The target was a DUF370 domain-containing protein from an unclassified Geomicrobium.

Target sequence: MFLHLGGYAVIQSKDVVAILNYDEEDTSLHTDNFLAHVPKEDVVHISEEGTKSVVITDTKVFYSPISSVTLKRRAVQGHDSLHEEDDPV

Starting nanobody, numbered sequentially: QVQLVETGGGLVQAGGSLRLSCAASGNTSSIFVTGWFRQAPGKQRELVAAILIRGFAIYADSVKGRFTISRDNTKGSVYLQMNSLKPEDTAVYYCAAMDARNNKVVWDYWGRGTQVTVSS

Computed backbone of the complex, before any changes:
Amino acid sequence: MFLHLGGYAVIQSKDVVAILNYDEEDTSLHTDNFLAHVPKEDVVHISEEGTKSVVITDTKVFYSPISSVTLKRRAVQGHDSLHEEDDPV
Amino acid sequence: QVQLVETGGGLVQAGGSLRLSCAASGNTSSIFVTGWFRQAPGKQRELVAAILIRGFAIYADSVKGRFTISRDNTKGSVYLQMNSLKPEDTAVYYCAAMDARNNKVVWDYWGRGTQVTVSS
Repeated sequence: MFLHLGGYAVIQSKDVVAILNYDEEDTSLHTDNFLAHVPKEDVVHISEEGTKSVVITDTKVFYSPISSVTLKRRAVQGHDSLHEEDDPV
Repeated sequence: QVQLVETGGGLVQAGGSLRLSCAASGNTSSIFVTGWFRQAPGKQRELVAAILIRGFAIYADSVKGRFTISRDNTKGSVYLQMNSLKPEDTAVYYCAAMDARNNKVVWDYWGRGTQVTVSS
């Protein structure tokens, strides 16, 4: 199962550790503490237009222009559209 | 509703080693990052190392090659092995954790800290 993160970025849903909101007003605290220490080779900036979410995977961190709410919904709907009413989580 | 407790601090001579432990209790199922911070007198608190639940680890440049963060998947405890200690490693060391339920990249829980003192 694949998850589209925007632009040309597609990952396997099984590799996702967390999908989080990104708020640029808070970047000094988050960037200086955790995100700033991720090696540059492990960071993918998907779009120049701006970041709405951070997707943390087993090996990489993706800065996505798509909101965390939308990405979480895509992950649920892409797994099993027949079970949308059954609360598949 | 999550408590973090650090152990393993103490006094050690330069060149020595210590192993810090962070035990988490409470509703820990949504914790996805655990890390260690330190704060020396008169300095800002700084991230030392962090580890994701699947083992991806990051380190501050000042400790790379000397410190190792690890996770016991059975207990959920997180450890910081500190080798080749220097007097400048003297600080209070804090365990911290991120909770995915908050949907933000923030450190939600903090321990009280444990003192590490490295003498010359």

All structures and all gains, losses and neutral effects described here were computed, not measured.

## Trial 1: V33L and F56Y

The binder mutations V33L in CDR1 and F56Y in CDR2 were favored by the calculation, and this variant became the parent. Leucine kept valine's contact with target F34, while the tyrosine hydroxyl turned simple packing against target D42 into a hydrogen bond. Binder A50 and M98 lost contact with F34, and N103 lost a side-chain hydrogen bond to target N21. A polar partner plausibly suited D42, although neither mutation was tested alone.

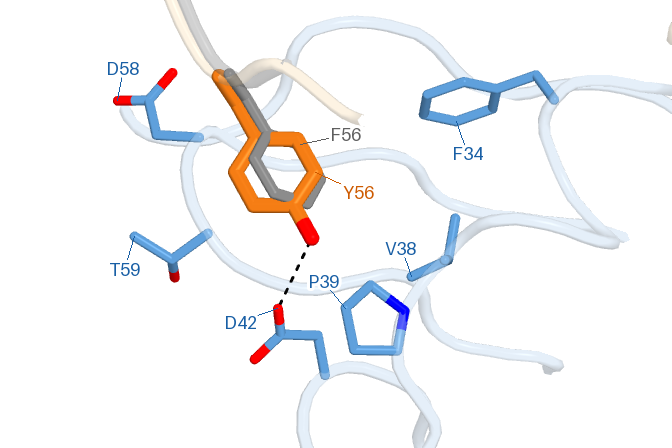
F56Y near target F34, D42 and T59, with the old side chain gray, the new one orange and target residues blue. The close-ups each come from a single predicted structure, whose polar contacts are dashed; the discussion ignores those that don't recur across predictions.

## Trial 2: I58N

I58N in CDR2 was disfavored. Like isoleucine, asparagine lay against the target's helical residues F34 and H37, and it added a hydrogen bond to the F34 backbone. That bond probably did not repay the cost of burying an amide against a largely nonpolar surface.

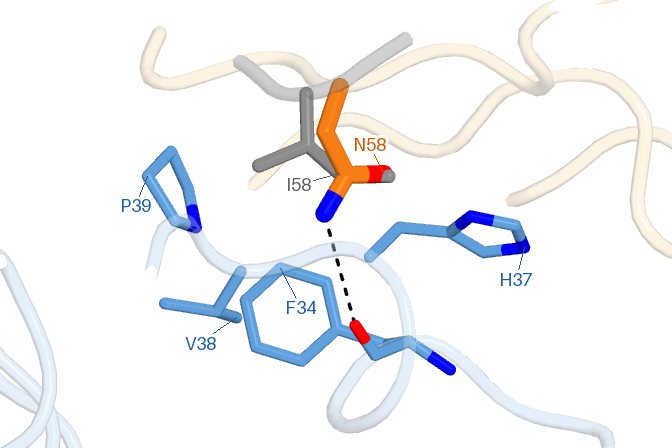
I58N beside target F34, H37 and V38.

## Trial 3: L52E and Y56G

The CDR2 pair L52E and Y56G was strongly disfavored. In the parent, L52 touched target I56 and Y56 hydrogen-bonded to target D42. The variant could not be placed reliably on the target, so its contacts were unknown. A charge beside a hydrophobic strand residue and the loss of the tyrosine side chain were both plausible causes.

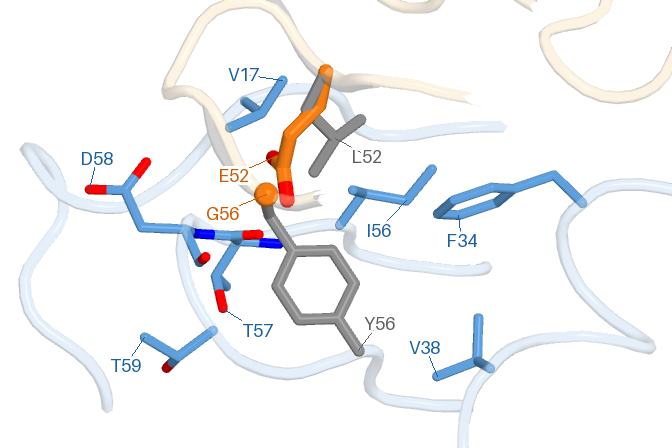
L52E and Y56G laid onto the parent's pose, near target V17, F34 and I56.

## Trial 4: Y56D

The calculation disfavored Y56D. The hydrogen bond to target D42 disappeared, and the short aspartate only grazed target D58. A carboxylate was probably a poor match for these acidic neighbors, offering like charge where tyrosine had offered a donor.

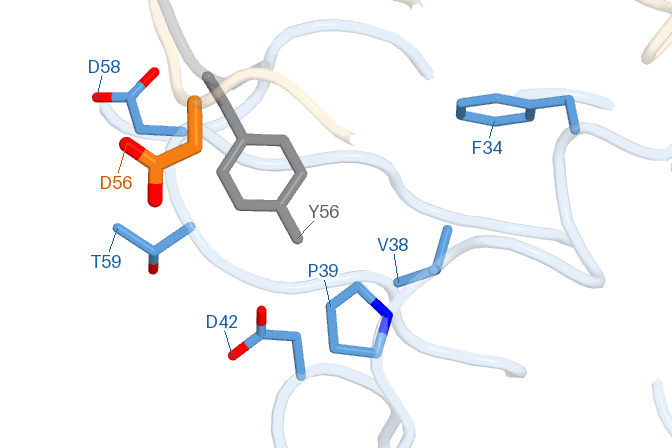
Y56D near target D42, D58 and T59.

## Trial 5: I58L and N103Y

Combining I58L with the CDR3 mutation N103Y was disfavored. Leucine retained target F34 and H37 and reached V38. Tyrosine preserved the backbone pairing with target N21 and a hydrogen bond to K72, adding contact with both. Binder L47, M98 and V105 gained contact with F34, whereas binder F32 lost target I56. These mostly enlarged contacts did not explain the result.

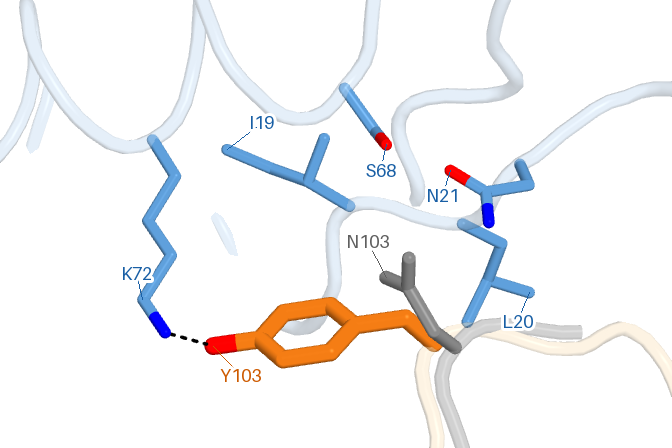
N103Y beside target L20, N21 and K72.

## Trial 6: Y56R and N103E

Y56R with N103E was about neutral, and the parent was retained. Arginine replaced the hydrogen bond to target D42 with a salt bridge and also bonded to the target T59 backbone. Glutamate kept the backbone pairing with target N21 but lost the bond to K72. Binder F37 and W107 settled against target D32 and F34, respectively. The mutations may have offset each other, or each may have mattered little.

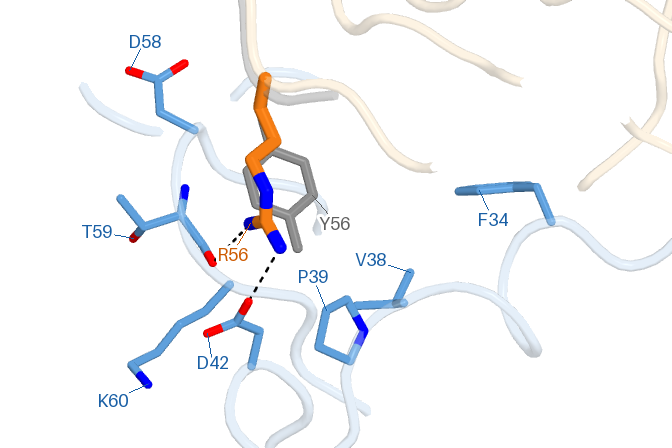
Y56R near target D42, D58 and T59.

## Trial 7: W107H

W107H in CDR3 was neither favored nor disfavored and was not kept. Tryptophan had only brushed target F34, and histidine made no persistent contact, consistent with a peripheral position. Elsewhere, binder L33 and F37 met target H30 and binder L52 met target V17, while V105 lost target L20 and L35.

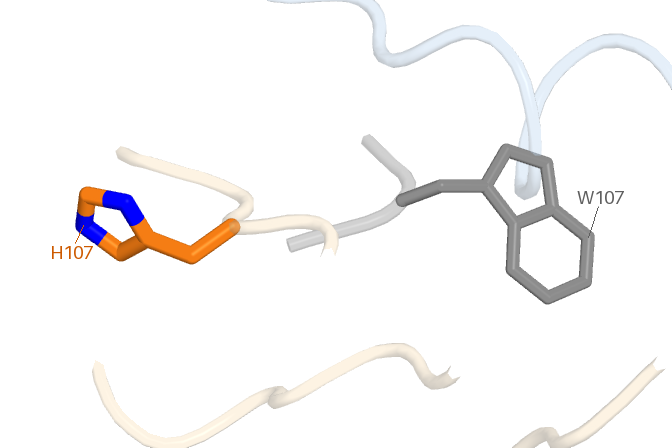
W107H with the parent laid onto the new pose and no target residue close enough to draw.

## Trial 8: I58V

I58V was favored by the calculation and entered the parent. Valine maintained the contacts with target F34 and H37 and added V38, while binder Y56 gained packing against target D42. Since leucine had also reached V38 in a disfavored pair, that contact alone was an uncertain explanation. A compact, nonpolar side chain may have fitted the helix better and let Y56 settle.

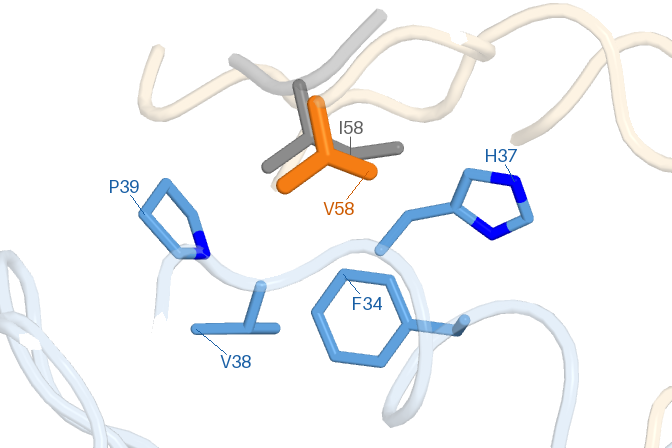
I58V beside target F34, H37 and V38.

## Trial 9: N103G and V105L

The CDR3 mutations N103G and V105L made no appreciable difference and were not adopted. Glycine lost the hydrogen bond to target K72 but kept the pairing with N21, which required only backbone atoms. Leucine rested on target L20 and L35, as valine had. Preserving these contacts may have been enough to match the parent.

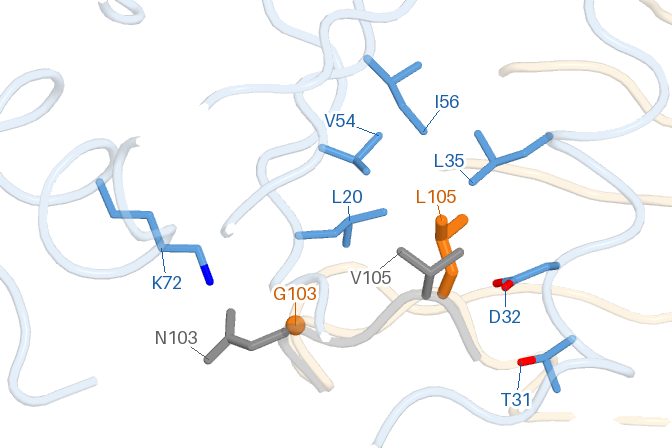
V105L and N103G near target L20, L35 and K72.

## Trial 10: F32Y and R54I

F32Y in CDR1 together with R54I in CDR2 was heavily disfavored. Tyrosine kept target A18, L20 and I56 but lost V17. Arginine had touched V17, formed a salt bridge with target D58 and hydrogen-bonded to the target K14 backbone; isoleucine merely lay against target V38, D58, T59 and K60. Binder V105 gained target L29, and Y56 lost its packing against target D42. Removing arginine's polar interactions was a likely cost, though the added hydroxyl on the hydrophobic strands could also have contributed.

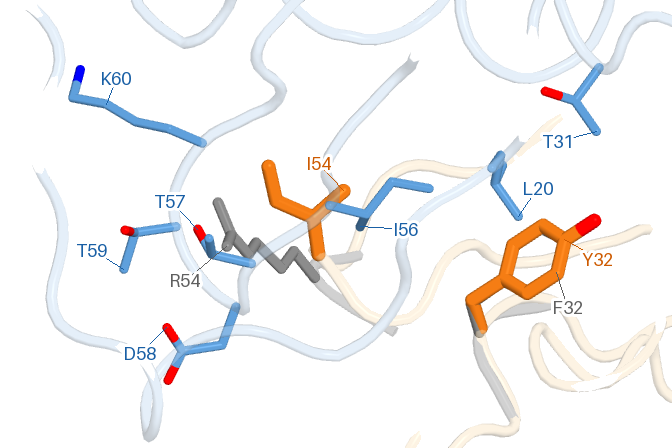
R54I and F32Y near target L20, I56 and D58, with the parent laid onto the new pose.

## Trial 11: Y56H and V105T

The calculation strongly disfavored Y56H with V105T. Tyrosine had hydrogen-bonded to target D42 and rested against D42 and T59, whereas histidine scarcely reached D42 or D58. Threonine kept target L20 but lost L35. Shorter reach at one site and a hydroxyl among leucines at the other may both have hurt.

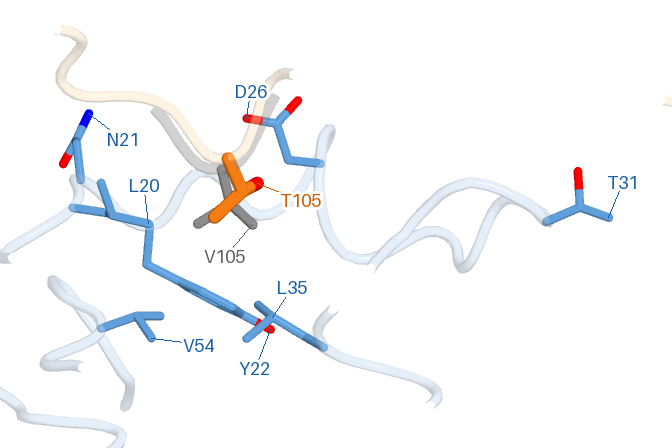
V105T near target L20, L35 and V54.

## Trial 12: R54H and Y56F

R54H paired with Y56F was disfavored by a wide margin. Histidine still touched target V17 and D58 but made neither the salt bridge nor the bond to the K14 backbone. Phenylalanine, lacking the hydroxyl, left target D42 and T59 for V38. The result suggested that packing alone could not replace the polar interactions of CDR2.

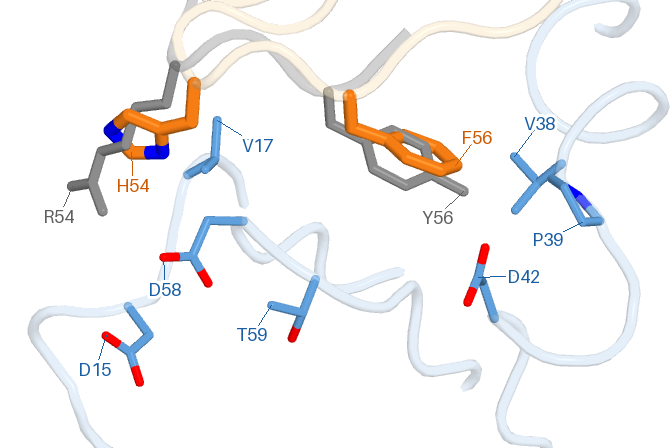
R54H and Y56F near target V17, V38, D42 and D58.

## Trial 13: Y56W

On its own, Y56W was disfavored. The larger ring spread across target V38, D42, D58, T59, K60 and V61 but did not reproduce the hydrogen bond to D42. A well-placed donor appeared to matter more here than the area covered.

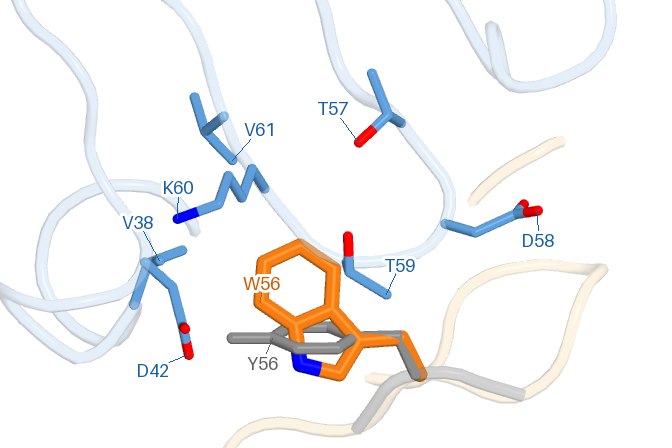
Y56W among target V38, D42, T59 and V61.

## Trial 14: K104D

The charge reversal K104D in CDR3 was disfavored by the calculation. Lysine had only skimmed target L20 and N21. Aspartate formed a hydrogen bond to N21, but the adjacent binder residue V105 lost target L35. The new bond may have come at the expense of more useful hydrophobic packing.

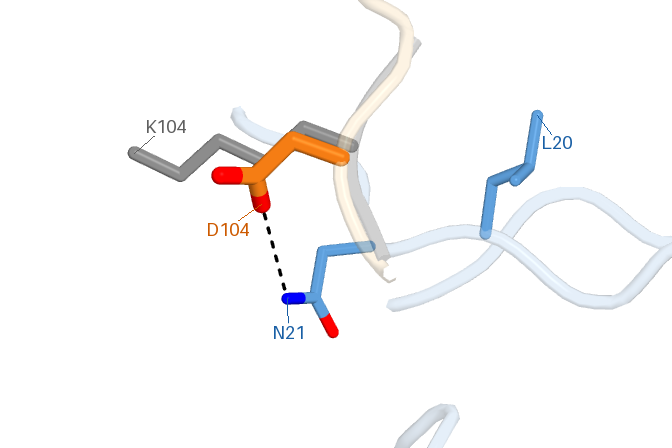
K104D beside target L20 and N21.

## Trial 15: R101A and V105L

R101A and V105L, both in CDR3, were favored and carried forward. Neither arginine nor alanine at 101 had a lasting target contact, while leucine kept target L20 and L35 and extended to V54. Fuller occupation of this hydrophobic patch may have helped. However, V105L had been neutral alongside N103G, where it did not reach V54, so an indirect contribution from R101A remained possible.

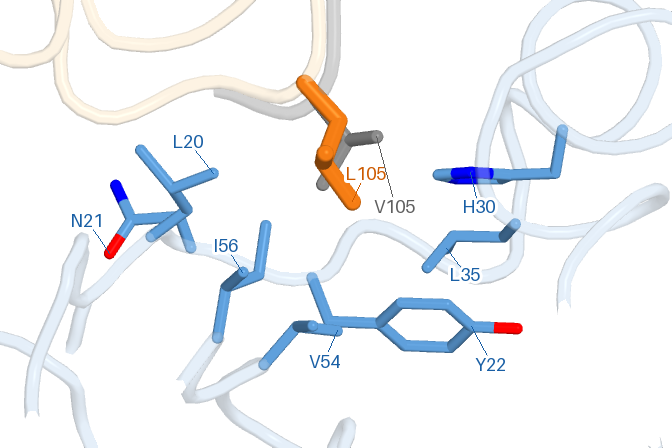
V105L near target L20, L35 and V54.

## Trial 16: L33F and W107A

L33F combined with W107A was strongly disfavored, leaving the parent unchanged. Phenylalanine contacted target F34 as leucine had, and alanine gave up only a marginal contact with the same residue. These small differences did not account for so large an effect. Crowding at binder position 33 or lost support for CDR3 were conjectures only.

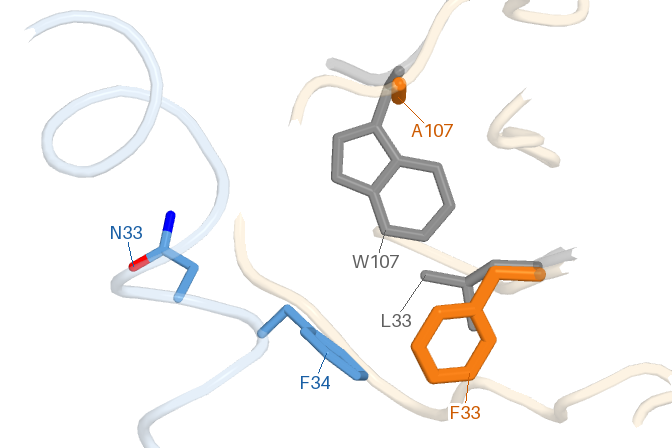
L33F and W107A near target N33 and F34.

## Final design and target preferences

The best design came from trial 15 and carried V33L, F56Y, I58V, R101A and V105L. It was strongly favored over the starting nanobody, and its interface was predicted with moderate confidence.

Final sequence: QVQLVETGGGLVQAGGSLRLSCAASGNTSSIFLTGWFRQAPGKQRELVAAILIRGYAVYADSVKGRFTISRDNTKGSVYLQMNSLKPEDTAVYYCAAMDAANNKLVWDYWGRGTQVTVSS

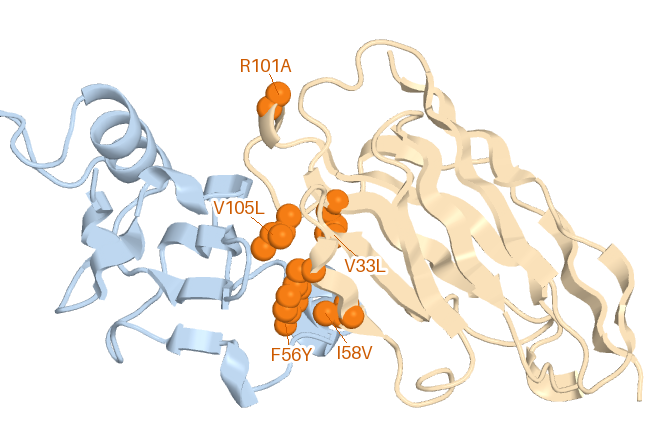
The final complex, with the target pale blue, the binder pale orange and side chains that differ from the start as orange spheres.

The predictions favored nonpolar cover for the target's hydrophobic strands and neighboring helix. Binder F32 lay across target V17, A18, L20 and I56, with binder L52 also on I56. Binder L33, L47 and V58 lined the target stretch from N33 to V38, and L105 joined target L20, L35 and V54. Among these, the small valine at 58 had the clearest support, having been favored as a single mutation.

Around this surface, the predictions favored specific polar partners: arginine at binder 54 for target D58 and the K14 and V16 backbones, and a long donor at binder 56 for target D42, with tyrosine retained and arginine tolerated in a pair. Binder 103 paired with target N21 through its backbone with every side chain tried.

The calculation disfavored aspartate or tryptophan at binder 56, asparagine at 58 and aspartate at 104, as well as pairs that removed R54, made 52 or 105 polar, or combined L33F with W107A. Added contacts or hydrogen bonds did not by themselves make a design more favorable.